Nanobody design against an Activator of Hsp90 ATPase homologue domain protein

The surface this nanobody covers is a largely helical patch, bordered by loops, on an Activator of Hsp90 ATPase homologue 1/2-like C-terminal domain-containing protein.

Target sequence: MARNSGTAGNSGAAGYVPSVSEDAVRKATGRGWSEWFVLLDGAGATEWTHAEMARWLKGEQGASAWWSQMVTVEYERARGLRQVHEKADGFAASASKTLPVAVEELHGWWAEAGRRRRWLAAKGITVRKSTAPKSVRMTWSDGSSVNATFFAKGEGKSQVTVDHEKLADAEAVARMKAEWKEALGRLAELVAGGGKGRAARRAAG

Starting nanobody: QVQLVESGGGLVQAGGSLRLSCAASGSISGIYYTGWYRQAPGKQRELVAAIFSNGYIGYADSVKGRFTLSRDNAKNTVYLQMNSLKPEDTAVYYCNVLTLNSYWGQGTQVTVSS

This is the structural model for those sequences.
Amino acid sequence: MARNSGTAGNSGAAGYVPSVSEDAVRKATGRGWSEWFVLLDGAGATEWTHAEMARWLKGEQGASAWWSQMVTVEYERARGLRQVHEKADGFAASASKTLPVAVEELHGWWAEAGRRRRWLAAKGITVRKSTAPKSVRMTWSDGSSVNATFFAKGEGKSQVTVDHEKLADAEAVARMKAEWKEALGRLAELVAGGGKGRAARRAAG
Amino acid sequence: QVQLVESGGGLVQAGGSLRLSCAASGSISGIYYTGWYRQAPGKQRELVAAIFSNGYIGYADSVKGRFTLSRDNAKNTVYLQMNSLKPEDTAVYYCNVLTLNSYWGQGTQVTVSS
Repeated sequence: MARNSGTAGNSGAAGYVPSVSEDAVRKATGRGWSEWFVLLDGAGATEWTHAEMARWLKGEQGASAWWSQMVTVEYERARGLRQVHEKADGFAASASKTLPVAVEELHGWWAEAGRRRRWLAAKGITVRKSTAPKSVRMTWSDGSSVNATFFAKGEGKSQVTVDHEKLADAEAVARMKAEWKEALGRLAELVAGGGKGRAARRAAG
Repeated sequence: QVQLVESGGGLVQAGGSLRLSCAASGSISGIYYTGWYRQAPGKQRELVAAIFSNGYIGYADSVKGRFTLSRDNAKNTVYLQMNSLKPEDTAVYYCNVLTLNSYWGQGTQVTVSS
């Protein structure tokens, strides 16, 4: 039966118990908790943010929006991953763009500082981790966090999704949404112009 | 030390509305979601609405479109607005804050008469 106020349920990595029953998740999703966790482990999900994990579950595994969030939360609890937000959280901005390049090349445009500087004017960026061709994780000059993830879209196309987190306020969110839109536009111009122009020039000369 | 205090339950006619409140009496860290479970007589407890730490708000299919979850961070309180209530919604409703440990309210009875 439900616990009364003042009584905390015990759940954690060492003593993990799902908040929703095995029967409920299996009925709703076709998989039990252990099956979901094996899939996530095999995909390397311990390296992902909450947003990345939920997106993968929805997009790659066909989970509903609701169950993608639920499976993400239960995995985080089962593996002792990030305790979410001790207080009112920082603000976040997101941006996505599909570009006519293979995912490995798109990753290089983000990961290599010389290439990145051609389309992203921001200074004081530190790359914390780069996992080709899947992600680039950066700390912005103001200490905020930028996570870029890349997805192959077939036929020489790929998509980047930018999650810019730990922003100070709503004004910063609005500013960074506009800046990312503009920067991704510049990247799209470089990718489209450089690829075609370079190939044509080489063939002619 | 942390207590969740629920209020707003009661008896209502079918088609009516109720608003449940859940106020936290202390600081809770590491929240994955805050939400409402319900348990009808003879049935298993089910999660019906939750607001996740990333801002996503979701609902079980049985209540989607009729229930609305909201949060007032200044008051450390979440609300469940329940509209178009049906006899099937009759249950004890429990506020839940999910961390590595779970925190539960005492439950508030909602009874929907036909």

Numbering runs sequentially along each chain, without an antibody scheme. The target's helices present Trp66, Met70 and Val73, flanked by polar His50, Gln69, Glu76 and Arg77, while its loops supply Ser19 and Arg82. Every structure here, and every gain, loss or lack of change, is a computational estimate rather than a measurement. Each variant mutates the incumbent, the best nanobody so far, and is compared with it.

1. The mutation p.Thr99Pro alters a CDR3 residue whose backbone hydrogen-bonds to target Arg77. Predicted binding is far weaker, and the starting design stays. No reliable complex emerges. Proline lacks an amide hydrogen and restricts the backbone, either of which could disturb that bond.

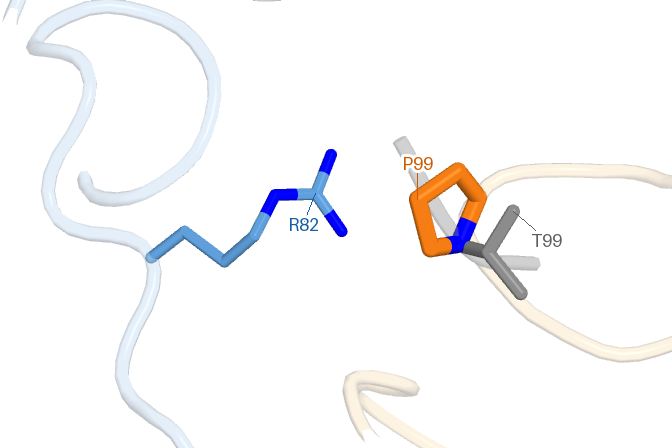
The site of p.Thr99Pro with target Arg82, showing the old side chain in gray, the new in orange and target residues in blue. Here and below, any dashes link polar atoms that lie close in one sampled model; only those that persist from model to model count as bonds in the text.

2. In p.Gly30Tyr + p.Leu98Asp, the CDR1 glycine grazes target Gln83, His85 and Glu86, and the CDR3 leucine rests against target Ser19 and Arg77. The variant scores far below the incumbent. Its placement is uncertain, and either added bulk at 30 or lost nonpolar surface at 98 could be responsible.

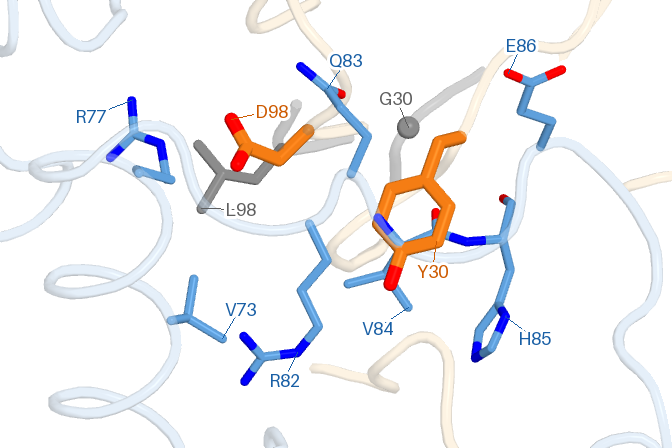
The p.Gly30Tyr + p.Leu98Asp variant laid onto the earlier pose, with target Val73, Arg77 and Arg82 through Glu86.

3. Both mutations of p.Tyr56Gly + p.Tyr59Trp fall in CDR2. Tyr56 lies against target Ala65, Trp66 and Gln69 and hydrogen-bonds to the Trp66 backbone, while Tyr59 only brushes Trp66. Predicted affinity decreases sharply, with no dependable binding geometry. Removing the ring at 56 is a plausible cause, though the tryptophan may contribute.

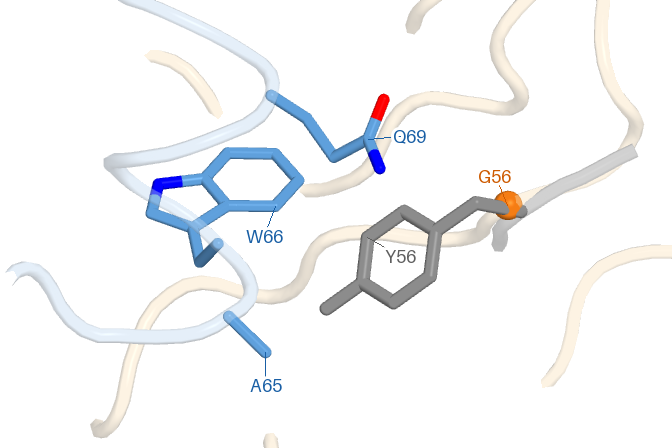
The p.Tyr56Gly site, with the variant laid onto the earlier pose beside target Ala65, Trp66 and Gln69.

4. With p.Tyr56Phe, the same binder ring, lying against target Ala65, Trp66 and Gln69, loses only its hydroxyl. The variant is predicted to bind better and becomes the incumbent. Phe56 keeps those neighbors but gives up the hydrogen bond, and binder Asn54 loses contact with target His50. The ring appears to be what matters; perhaps the bond does not repay the cost of stripping water from the hydroxyl.

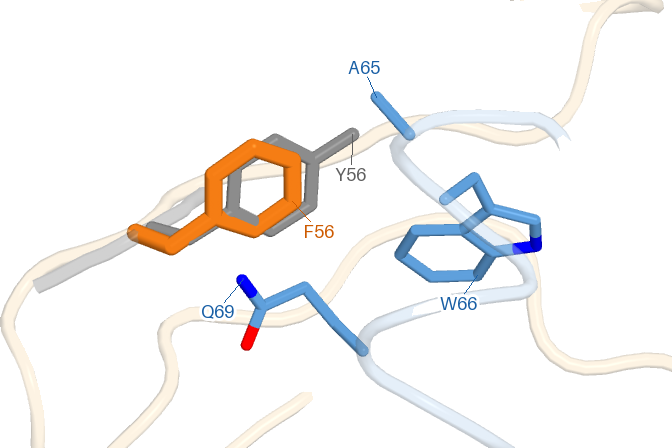
The p.Tyr56Phe site with target Ala65, Trp66 and Gln69.

5. Next, p.Leu98Tyr enlarges the CDR3 residue beside target Ser19 and Arg77. This is predicted to impair binding. Yet Tyr98 adds contact with target Val73 and Glu74 and hydrogen-bonds to Glu74, Arg77 and the Ser19 backbone. The nanobody also moves, restoring its Asn54 contact with target His50. Accommodating the ring may compromise the overall fit, and extra contacts evidently do not guarantee a gain.

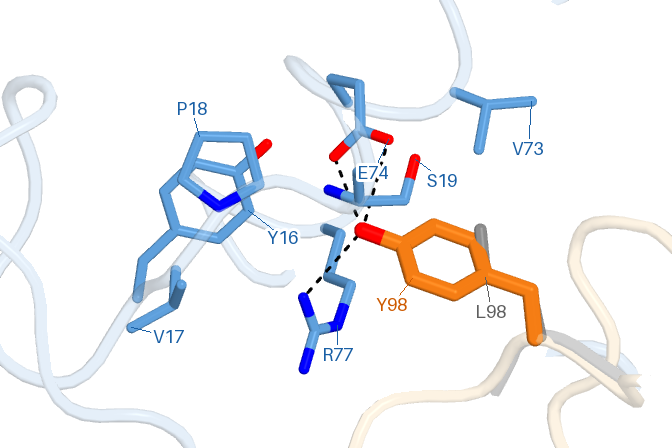
The p.Leu98Tyr site with target Ser19, Val73, Glu74 and Arg77.

6. The mutation p.Ser29Tyr replaces a CDR1 serine that just reaches target Val84. The variant scores below the incumbent. Tyr29 finds no lasting partner, and the nanobody settles differently, again bringing its Asn54 to target His50. The contacts leave the loss largely unexplained.

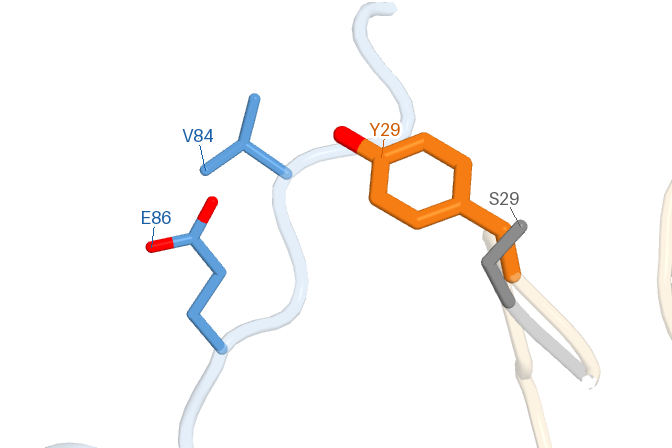
The p.Ser29Tyr site with target Val84 and Glu86.

7. In p.Tyr33Val + p.Gly58Phe, the CDR1 tyrosine hydrogen-bonds to target Ser19 and covers Met70 and Val73, while the CDR2 glycine skims target Trp66. Predicted binding is weaker. Val33 makes no stable contact, and Phe58 meets target Ala65 and Trp66. In the altered pose, binder Asn54 regains target His50, but Phe56 loses target Ala65 and Leu47 loses target Met70. Valine may be too short, or the new ring may displace its neighbors.

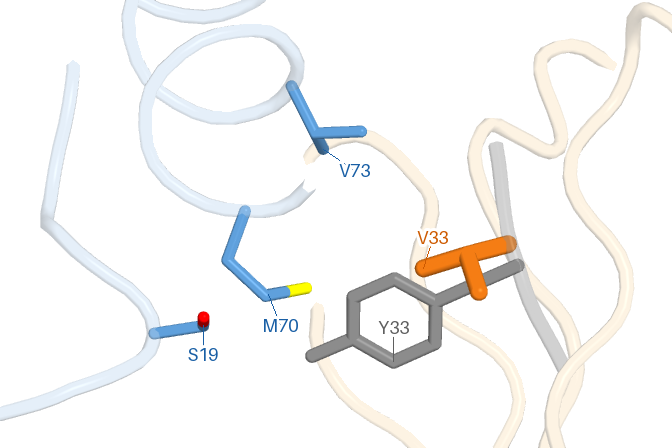
The p.Tyr33Val site with target Ser19, Met70 and Val73.

8. The pair p.Ser53Tyr + p.Ser102Gln changes a CDR2 serine that hydrogen-bonds to target Arg82 and touches Ala88, and a CDR3 serine with no consistent partner. Predicted affinity increases, and both mutations enter the incumbent. The nanobody repositions, with Tyr53 lying among target His50, Glu76 and Arg82 and hydrogen-bonding to the first two. Binder Asn54 returns to His50, and Gln102 grazes target Ser19. A ring with a polar tip plausibly suits the polar cluster, although neither mutation is tested alone.

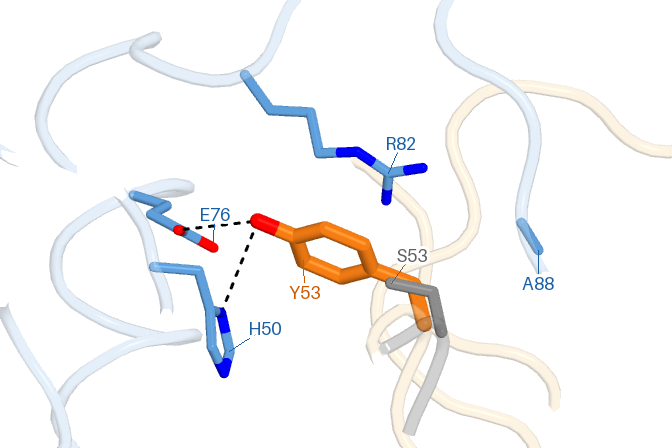
The p.Ser53Tyr site with target His50, Glu76, Arg82 and Ala88.

9. In p.Phe52Gln + p.Tyr53Pro, adjacent CDR2 rings are replaced. Phe52 spans target Trp66, Gln69, Met70 and Val73, and Tyr53 engages target His50, Glu76 and Arg82. The variant is predicted to bind much worse. Gln52 hydrogen-bonds to target His50 and Gln69, while Pro53 only brushes target Ala88. As the nanobody moves, its Asn54 releases His50 and its Ile31 backbone loses a bond to target Arg82. The new polar bonds probably cannot replace so much aromatic contact, and proline may distort the loop.

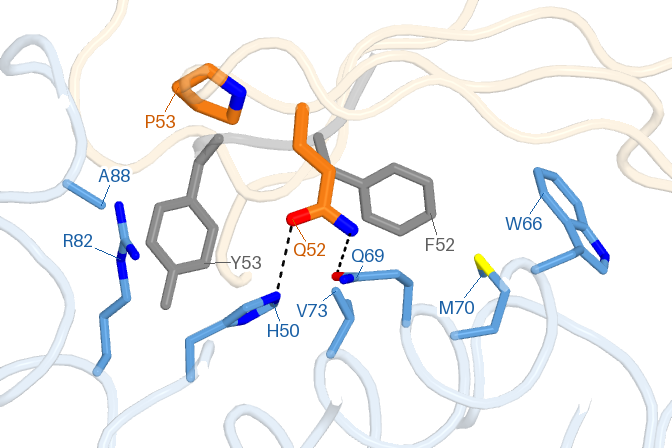
The p.Phe52Gln + p.Tyr53Pro sites with target His50, Trp66, Gln69, Met70, Val73, Arg82 and Ala88.

10. In CDR1, p.Tyr33Ile + p.Thr34Met replaces a tyrosine that now hydrogen-bonds to target Ser19 and touches Met70, and a threonine without a stable target contact. The pair is predicted to improve binding and is carried forward. Ile33 contacts both Met70 and target Val73, while Met34 stays off the interface. Binder Gln102 settles against Ser19, though Tyr32 loses target Glu76 and Leu47 loses Met70. Isoleucine plausibly fits this nonpolar spot well, but methionine could help indirectly.

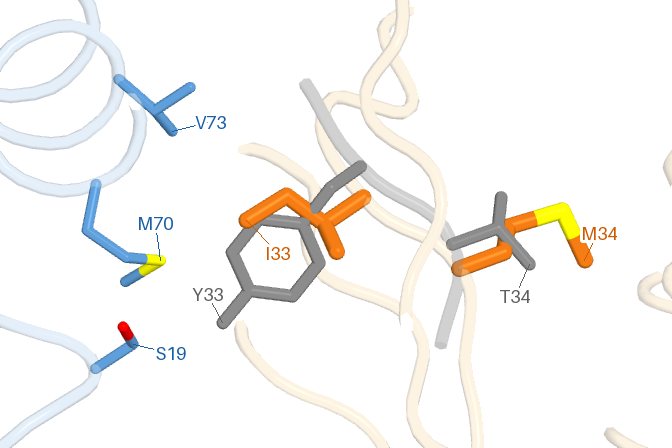
The p.Tyr33Ile + p.Thr34Met sites with target Ser19, Met70 and Val73.

11. The mutation p.Tyr32Ala shortens a CDR1 residue lying against target Val73, Arg77 and Arg82. Predicted affinity decreases steeply. Ala32 retains only glancing contact with Val73 and Arg82. This single change suggests that the ring is a major support, as aromatic faces often pair well with arginine.

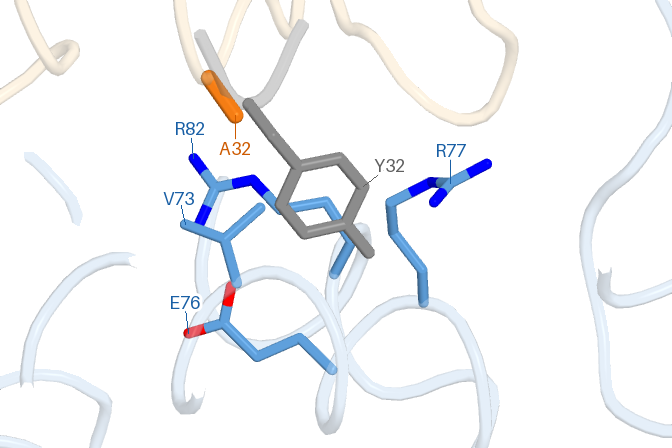
The p.Tyr32Ala site with target Val73, Glu76, Arg77 and Arg82.

12. In p.Ile33Val + p.Phe56Asn, the isoleucine covers target Met70 and Val73, and the phenylalanine covers target Ala65, Trp66 and Gln69. The variant scores far below the incumbent. Val33 reaches only Val73, and Asn56 only Gln69. Both changes withdraw nonpolar contact, so both may contribute.

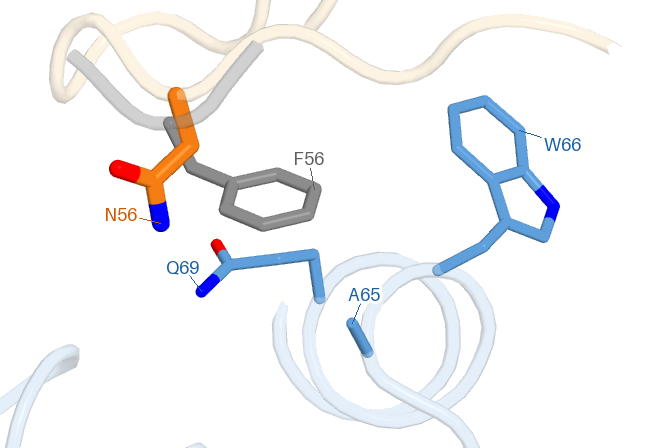
The p.Phe56Asn site with target Ala65, Trp66 and Gln69.

13. On its own, p.Ile33Met puts a flexible, unbranched side chain in place of the one against target Met70 and Val73. The variant is predicted to bind worse. The pose changes, and Met33 makes only slight contact with target Trp66 and Met70. Being nonpolar seems insufficient here, and isoleucine's shape probably matters too.

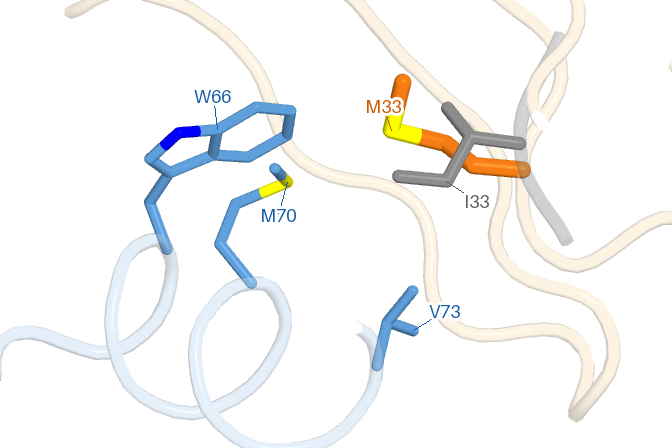
The p.Ile33Met site with target Trp66, Met70 and Val73.

14. The pair p.Phe56Tyr + p.Gly58Arg restores the hydroxyl to the ring against target Ala65, Trp66 and Gln69 and replaces the glycine that skims Trp66. Predicted binding is far weaker, and the complex cannot be placed reliably. Since the starting design accommodates Tyr56, the bulky, charged Arg58 is the likelier cause, though it is not isolated.

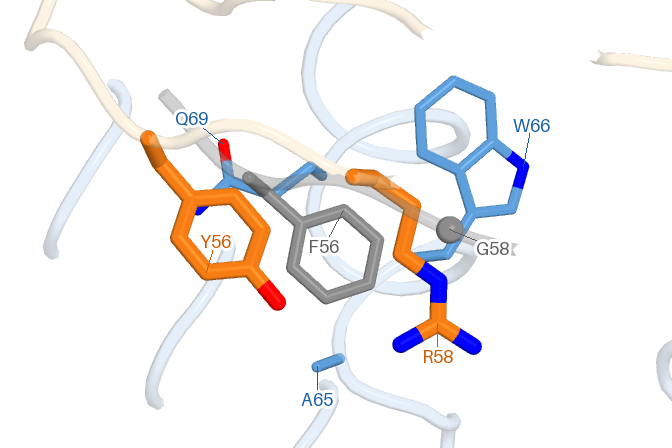
The p.Phe56Tyr + p.Gly58Arg variant laid onto the earlier pose, with target Ala65, Trp66 and Gln69.

15. In p.Ile33Met + p.Tyr53Arg, the isoleucine contacts target Met70 and Val73, and the tyrosine engages target His50, Glu76 and Arg82. The pair is predicted to impair binding severely. Met33 keeps only Met70. Arg53 forms a salt bridge with target Glu86 but sits against the like-charged Arg82. The nanobody shifts, gaining contacts through Tyr32 and Gln102 while losing hydrogen bonds from its Ile31 to Arg82 and its Asn54 to His50. Since Met33 alone costs less, charge repulsion and the lost ring probably add to the penalty.

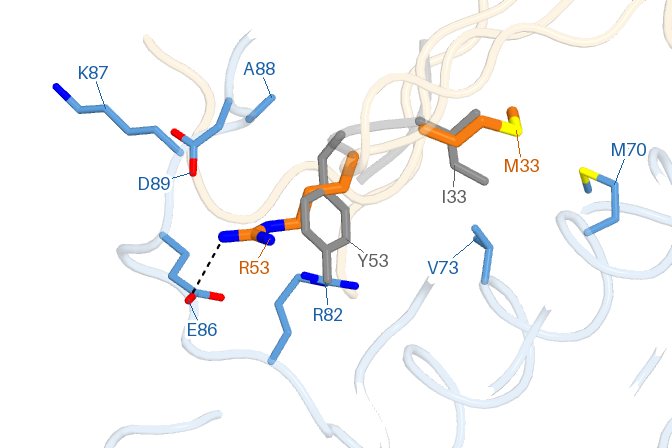
The p.Ile33Met + p.Tyr53Arg sites, with the old binder laid onto the new pose beside target Met70, Val73, Arg82 and Glu86.

The best design overall is variant 10, which carries p.Tyr33Ile + p.Thr34Met + p.Ser53Tyr + p.Tyr56Phe + p.Ser102Gln. It is predicted to bind far better than the starting nanobody, and its interface is modelled with confidence.

Final nanobody: QVQLVESGGGLVQAGGSLRLSCAASGSISGIYIMGWYRQAPGKQRELVAAIFYNGFIGYADSVKGRFTLSRDNAKNTVYLQMNSLKPEDTAVYYCNVLTLNQYWGQGTQVTVSS

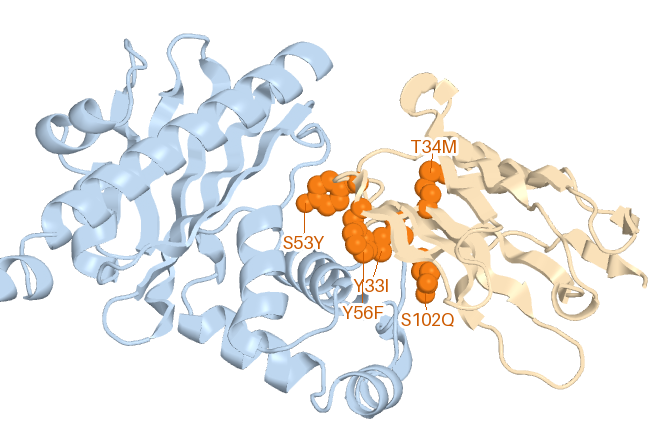
The whole final complex, with the target pale blue, the binder pale orange and side chains that differ from the start as orange spheres.

The predictions favor a binder that covers the target's Trp66, Met70 and Val73 with well-fitted nonpolar side chains: Phe52, Phe56 and branched Ile33, supported by Leu47 and Ala50. At the polar edge they favor Tyr32 against target Arg77 and Arg82, and Tyr53 bonding to target His50 and Glu76, with binder Asn54 alongside. In CDR3 they favor leucine at 98 and a backbone at 99 and 100 free to bond with target Arg77, while Gln102 reaches target Ser19.

On the binder, the predictions argue against proline at 99, alanine at 32, methionine at 33 and tyrosine at 29 or 98. Less certainly, because the evidence comes from paired mutations, they discourage losing the rings at 52, 53 or 56, adding bulk at 58, and placing a positive charge beside target Arg82.